# Side-chain changes in a minibinder against a DUF1569 domain-containing protein

The target was a DUF1569 domain-containing protein from Bacteroidota.

Target sequence: MERKDLYDEATFEEIVARIHQLTAASTPEWGQMSVAQMLAHAAEVQDVMNGKPLKGTPFLFRLIGPLIKRLVVDTKPYKRNLRTHPQYKMTDSEDFETQKDRLSDSIRSFRALGKSELKHPIFGRLSAEERGWAAFKHLNHHLSQFGV

Starting minibinder: LNRLIARFFIRYVKREIKKNKAKGDSPKSQTRVEVGEALLPELQEAYENGDDPFESVALFLFGVAD

The predicted pose of the binder on its target:
Amino acid sequence: MERKDLYDEATFEEIVARIHQLTAASTPEWGQMSVAQMLAHAAEVQDVMNGKPLKGTPFLFRLIGPLIKRLVVDTKPYKRNLRTHPQYKMTDSEDFETQKDRLSDSIRSFRALGKSELKHPIFGRLSAEERGWAAFKHLNHHLSQFGV
Amino acid sequence: LNRLIARFFIRYVKREIKKNKAKGDSPKSQTRVEVGEALLPELQEAYENGDDPFESVALFLFGVAD
């Protein structure tokens, strides 16, 4: 897939416009999450990219994290219907407007941090190019999941 | 090679779950058990399908979910 950079202004505007196409009634093309759950999920993933800890990961996988980061920053589309770390799993009822605002705020915080020294708790240091792509790739996956 | 690595990861994760269950009900140990139990089915599917277990772990930890 084409690389895009969430730090790029046009790319950011694209993502914002796609988020604004969602409604509380939006339905997924695949998977089990409601739109509000997807927004909460995406916000938590973005928060971790912004520096939030990811708790409970077994030591071995924290040790090899920098080695396997290439598998999340490559151009290969994600597989569908995967299981994820429980911190990212949203099973509760979520408020659509609250979680939309939460995601938007997390994206803006990500962009405000810019080229600062951000470390992913598992994958370690990522270049600004890697961070911008990884963030876009994840958002693009879930926005596409909801047809936008 | 994928299946050999997946089998190793499965054995490792099972050992980590057992170890943390033995430590009692602290929030930290409970979180580690919860993570291990969530990861284990992904590794088992990778083993059965011959998929790349490194990719399974990477996507699990990055937050790819549907």

All structures and effects on binding described here were predicted by computation, and none was measured.

## Trial 1: R32A, E42M, F54L and F62A

Together, the binder changes R32A, E42M, F54L and F62A were predicted to destabilize the complex. F62, on the third helix, had filled a pocket lined by target M49, V72, Y78, F123, A134 and H138, of which alanine reached only V72 and F123. Methionine at 42 gave up the salt bridge and hydrogen bond to target R83, L54 lost target I64, and A32 only grazed target G56. Any of these losses could have contributed. The starting design remained the template, the best design so far and the basis for the next trial.

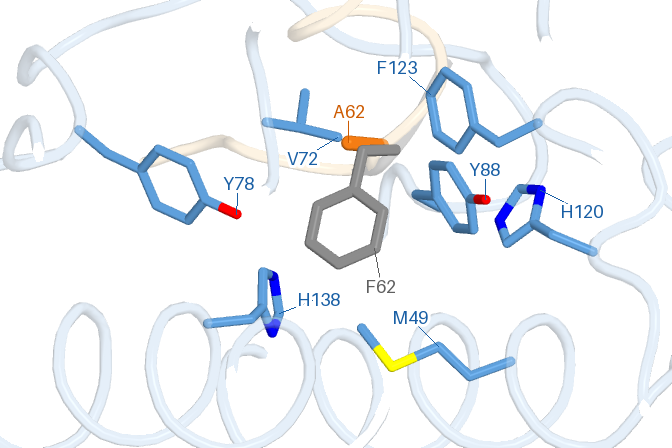
F62A, with the old side chain in gray, the new one in orange, and target residues including M49, V72, Y78 and F123 in blue. Dashes in these pictures mark polar contacts in a single prediction; some don't hold up in repeat predictions, and the text doesn't count them.

## Trial 2: V35F

V35F, on the binder's second helix, was computed to be unfavorable. Valine had rested against target G56, H85 and P86. Phenylalanine kept H85 but otherwise lay against target T57, P58 and F61, and binder Y12 lost its hydrogen bond to the backbone of target F59. The ring was probably too large to fit without disturbing its neighbors.

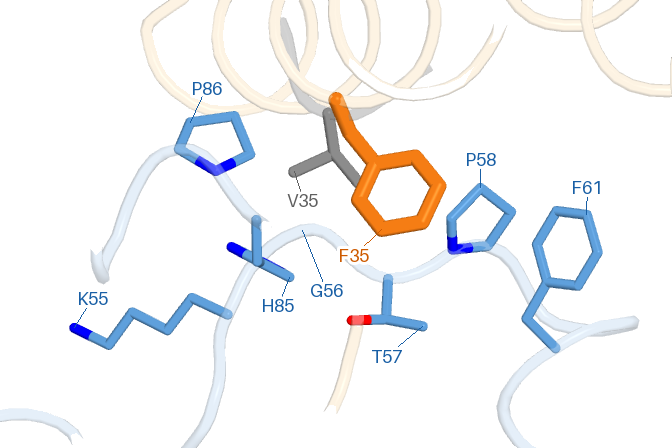
V35F beside target G56, T57, P58, F61, H85 and P86.

## Trial 3: E55Q and A65G

The calculation favored E55Q with A65G, and the pair entered the template. Glutamine lost the salt bridge to target K76. In the binder's tail, A65 had packed against target T84 and hydrogen-bonded through its backbone to target H142, whereas glycine made only light contacts. Neighboring D66 gained a backbone hydrogen bond with target L82. Glycine's flexibility may have let the tail settle better, although neither change was tested alone.

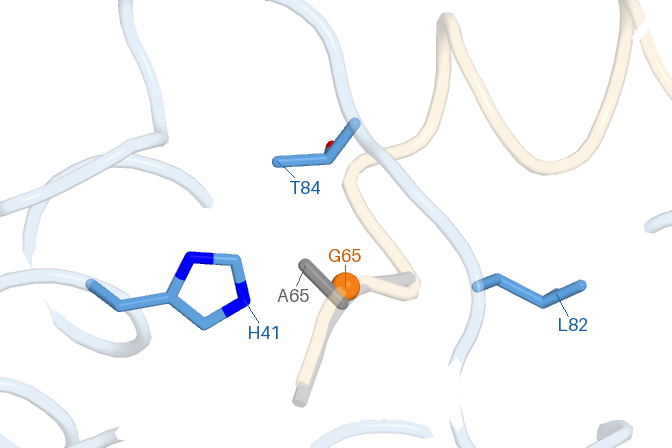
A65G with target H41, L82 and T84.

## Trial 4: D66N

D66N, at the binder's C-terminus, left predicted stability essentially unchanged and was not kept. Aspartate had hydrogen-bonded to target W30 and H141 and to the backbones of target Q32, M33, N81 and L82. Asparagine retained the bond to L82, packed against M33 and added a backbone hydrogen bond to target Q145. The terminus apparently had alternative arrangements of similar value.

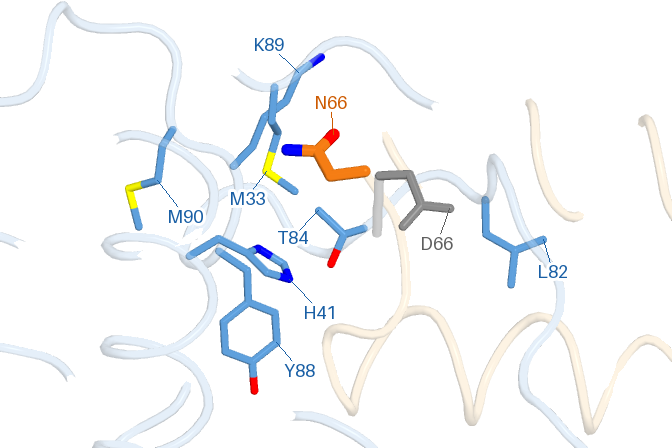
D66N near target M33, H41, L82 and T84.

## Trial 5: D66S

D66S was computed to be neutral, so the template stood. Of the aspartate's contacts, serine preserved only the backbone hydrogen bond with target L82. This suggested that the others added little, perhaps because polar groups at a chain end can bond to water about as well as to protein.

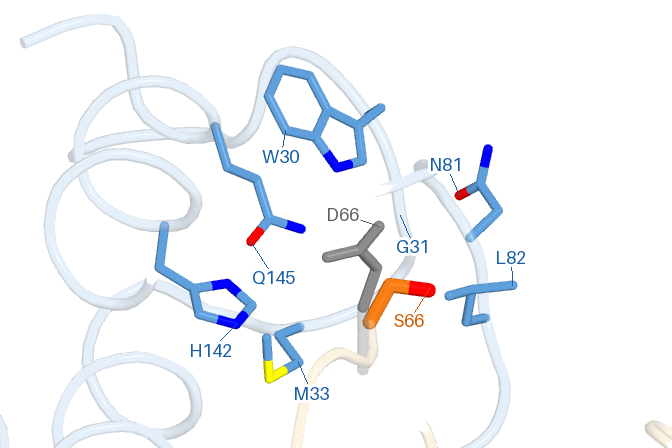
D66S among target W30, M33, N81, L82 and Q145.

## Trial 6: F9W and V64H

F9W and V64H were jointly predicted to destabilize the complex greatly. On the first helix, tryptophan kept target L60 and F61 and also reached I64. In the tail, histidine kept the valine's contacts with target Y78 and L82 and added K79 and H141. However, binder V57 lost target I68, and binder D66 lost its bond to target L82. The larger side chains may have displaced existing interactions, but their separate effects were unresolved.

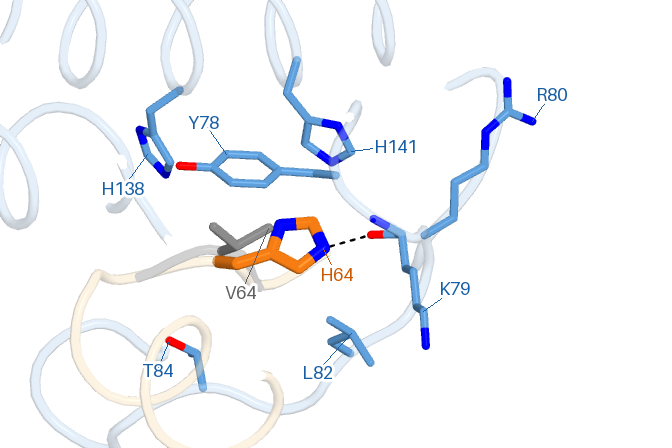
V64H with target Y78, K79, L82, T84 and H141.

## Trial 7: V35T, E42L, V64F and D66E

The combination of V35T, E42L, V64F and D66E was strongly disfavored by the calculation. T35 kept the valine's partners, and E66 kept the bond to target L82. Leucine at 42 could not pair with target R83, and binder E45 lost its salt bridge to that arginine too. F64 lay against target V72, Y78 and H138, while binder F62 lost Y78. Lost charge pairing and competition for the F62 pocket were both plausible causes.

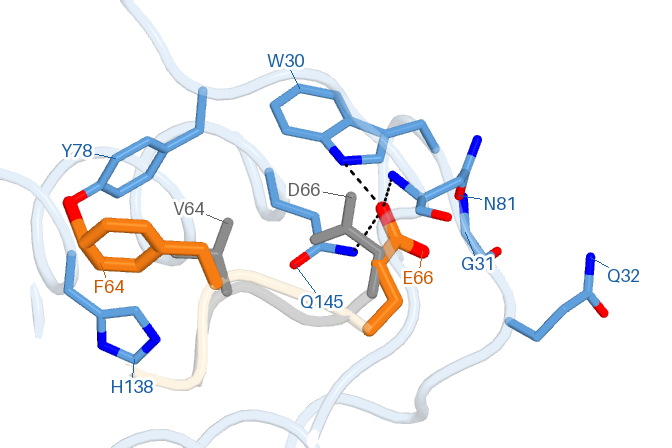
D66E and V64F with target W30, Q32, Y78, H138 and Q145.

## Trial 8: A58V

A58V, on the third helix, was computed to be highly unfavorable. Alanine had fitted against target I68 and L71. Valine also reached target V72 and F123, but binder V57 lost target I68 and binder L61 lost target I122. The branched side chain probably propped the helix away from a surface where a methyl group already sufficed.

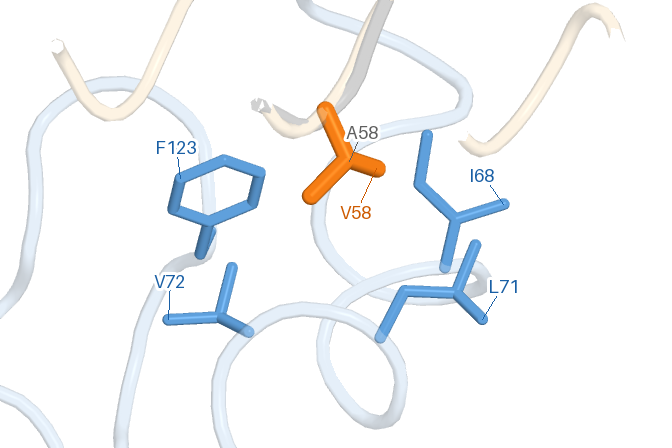
A58V facing target I68, L71, V72 and F123.

## Trial 9: F9S, L39H, V57L and F60D

A large destabilization was predicted for F9S, L39H, V57L and F60D together. The binder could not be placed reliably, so its new contacts were unknown. In the template, binder F9, L39 and V57 had converged on target F61 from all three helices, while binder F60 lay against target T84 and H85. Polar replacements at three of these hydrophobic positions may have undermined the interface or the binder's own fold.

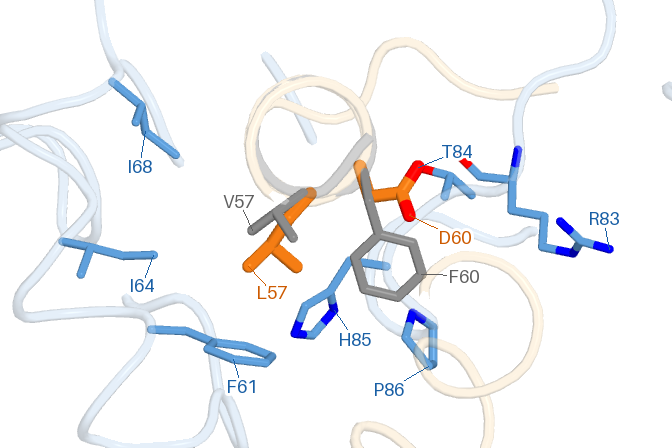
F60D and V57L with target F61, I68, T84 and H85.

## Trial 10: A38W, E42W, A58Y and D66I

The calculation heavily disfavored the set A38W, E42W, A58Y and D66I. W38 extended from target P86 to K89, and I66 packed against target M33. Target R83 lost its salt bridges from binder positions 42 and 45. Y58 hydrogen-bonded to target Y78 but, like valine before it, pressed against target V72 and F123. Crowding at 58 and lost charge pairing could each have outweighed the new contacts.

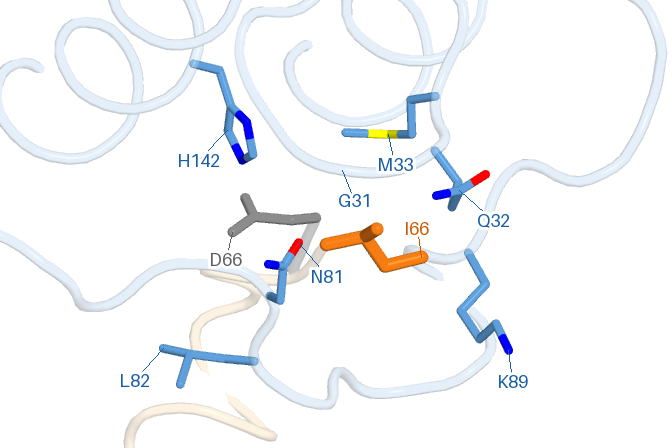
D66I near target Q32, M33, N81 and L82.

## Trial 11: A38S, P41L, Q55E and D66N

A38S, P41L, Q55E and D66N were together predicted to stabilize the complex, and all four were carried forward. The restored glutamate at 55 formed salt bridges with target K76 and K79, where glutamine had made little contact. S38 still touched target P86 and L41 still touched target R83, though removing a proline may have helped the second helix. N66 packed against target M33 and T84, and the backbone of binder V64 gained a hydrogen bond to target H142. D66N alone had been neutral, and no single change could be credited.

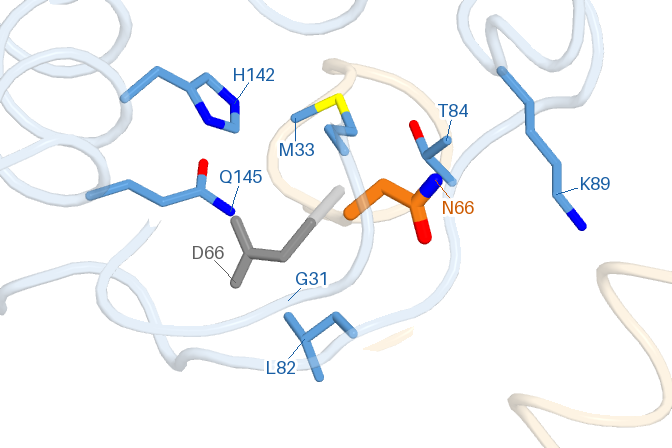
D66N with target M33, L82, T84, H142 and Q145.

## Trial 12: V35P, E55Y, F60L and L61A

Introducing V35P, E55Y, F60L and L61A was computed to be very unfavorable. No dependable bound structure emerged, leaving only the old contacts as a guide. Tyrosine removed the charge that had paired with target K76 and K79. Binder F60 had covered target R83 through P86, binder L61 had touched target T57 and I122, and both became smaller. Proline at 35 might also have distorted the second helix.

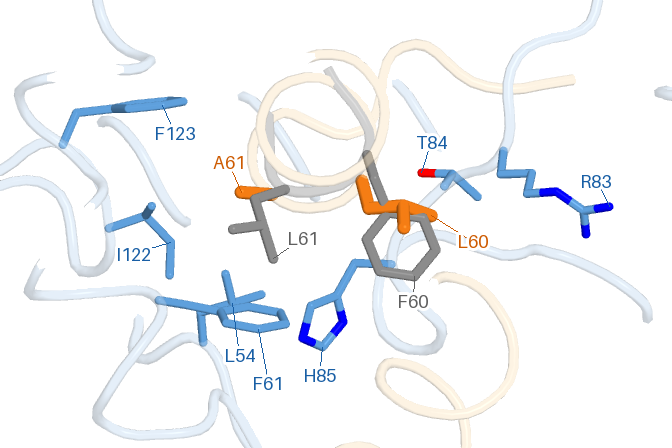
L61A and F60L with target L54, T84, H85, P86 and I122.

## Trial 13: F60Y

The calculation neither favored nor disfavored F60Y in the binder, and the template kept phenylalanine. Tyrosine no longer touched target P86, but it preserved the packing against target R83, T84 and H85 and the backbone hydrogen bond with H85. The site appeared to accept either aromatic ring.

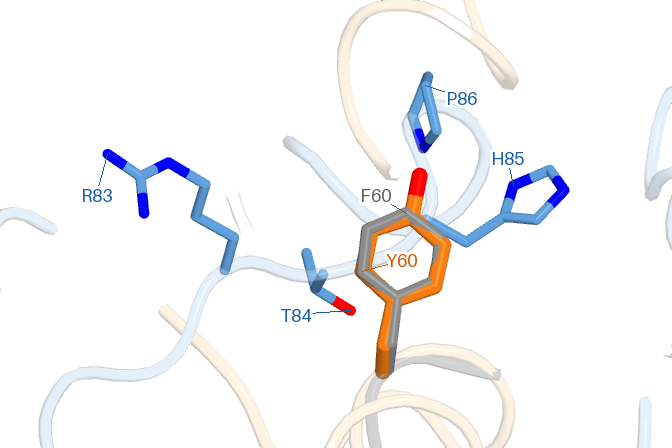
F60Y alongside target R83, T84, H85 and P86.

## Trial 14: F62A

On its own, F62A was predicted to destabilize the complex. Alanine retained target V72 and F123 but lost target M49, Y78, A134 and H138, with no contacts altered elsewhere. This isolated one change from the first trial and pointed to the vacated, largely hydrophobic pocket as the cause.

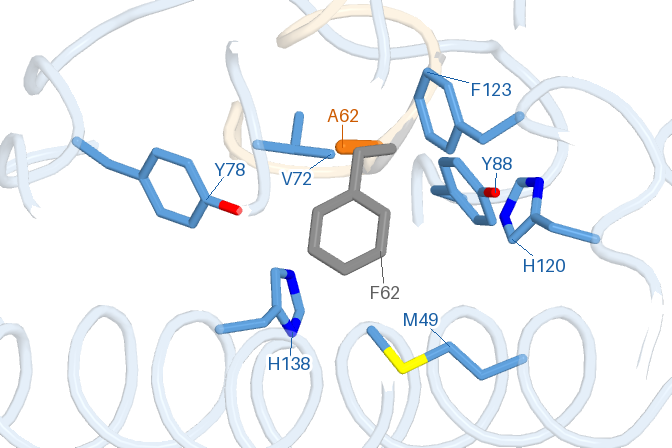
F62A among target M49, V72, Y78, F123 and H138.

## Trial 15: S56H

S56H, on the third helix, was computed to be favorable and joined the template. Serine had made no consistent contact with the target, and histidine only brushed target K79 and L82. Binder E42 gained packing against L82, while binder E55 exchanged its salt bridge with K79 for packing. These small shifts did not clearly explain the gain.

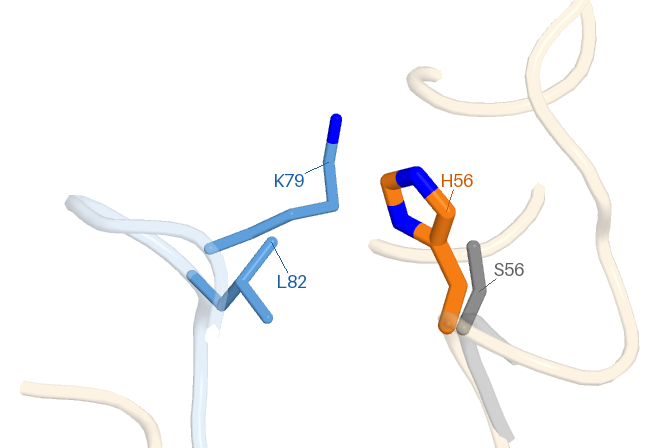
S56H beside target K79 and L82.

## Trial 16: Y12G, D51H, F60Q and N66R

Y12G, D51H, F60Q and N66R together were predicted to destabilize the complex severely. Y12, on the first helix, had packed against target P58, L60 and F61 and hydrogen-bonded to the backbones of target F59 and L60. Glycine did none of this. H51 lost the salt bridge to target K79, whereas Q60 kept most of the phenylalanine's contacts and R66 found target Q32 and K89. Losing the tyrosine was a plausible major cost, but it was not tested separately.

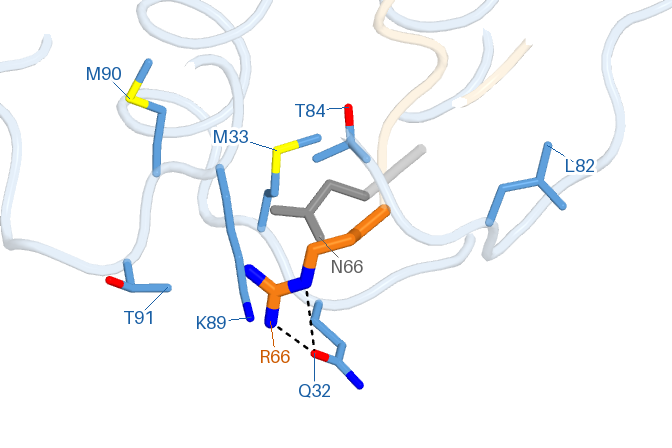
N66R near target Q32, M33, L82 and K89.

## Trial 17: T31I

T31I, on the second helix, made no appreciable difference to computed stability and was not adopted. Isoleucine packed against target K55 just as threonine had, so the added hydrophobic surface found no new partner.

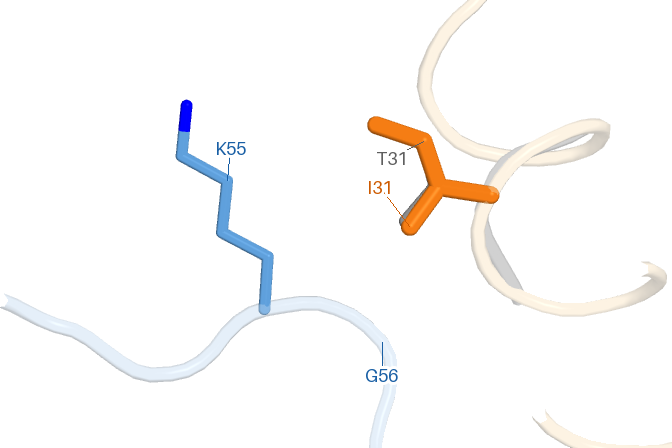
T31I next to target K55 and G56.

## Trial 18: V64Y

V64Y was strongly disfavored by the calculation. Valine had packed against target Y78 and H141, with its backbone bonded to target H142. Tyrosine lost that bond and entered the pocket formed by target V72, Y78 and H138, hydrogen-bonding to Y78 and the backbone of target A134. As with V64F, binder F62 lost target Y78. Every design with a ring at 64 fared much worse, suggesting that the extra bulk disrupted neighboring contacts.

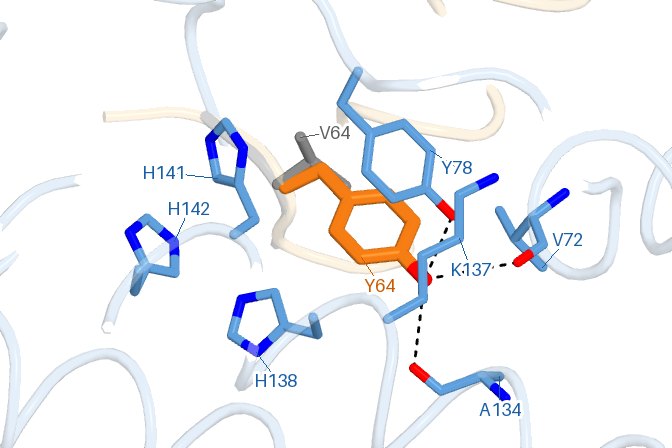
V64Y among target V72, Y78, A134, H138 and H142.

## The final design

The best design was the template established in trial 15. It carried A38S, P41L, S56H, A65G and D66N, with position 55 returned to glutamate, and the calculation favored it greatly over the starting design.

Final sequence: LNRLIARFFIRYVKREIKKNKAKGDSPKSQTRVEVGESLLLELQEAYENGDDPFEHVALFLFGVGN

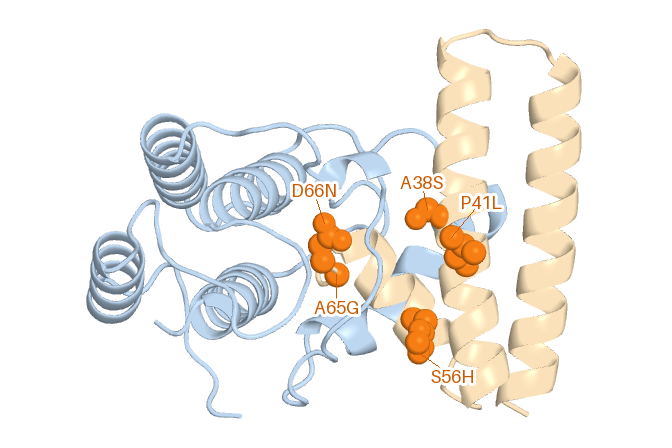
The whole final complex, with the target in pale blue, the binder in pale orange and the side chains that differ from the start as orange spheres.

## What the target wants from a binder

The predictions favored a closely fitted, hydrophobic third helix. Its clearest requirements were a large side chain at binder position 62, where phenylalanine filled the pocket around target M49, V72, Y78 and F123, and a small one at 58, where alanine faced target I68 and L71. Either phenylalanine or tyrosine served at binder position 60. Valine was preferred to an aromatic ring at both 35 and 64.

The favored designs also kept binder F9, Y12, L39 and V57 around target F61, and acidic side chains opposite the target's basic residues: binder E42 and E45 at R83, and binder D51 at K79. Support for these came only from contacts and combined changes. Binder E55 paired with target K76 in the best design, although one improvement occurred without it.

The predicted gains came around this core, from histidine at 56 and from combinations containing glycine at 65 or serine at 38 with leucine at 41. The tail was held largely through backbone hydrogen bonds, and position 66 accepted aspartate, asparagine or serine. The predictions argued against emptying the F62 pocket, stripping several hydrophobic contacts at once, or adding bulk at 35, 58 or 64, even when the larger side chain touched more of the target.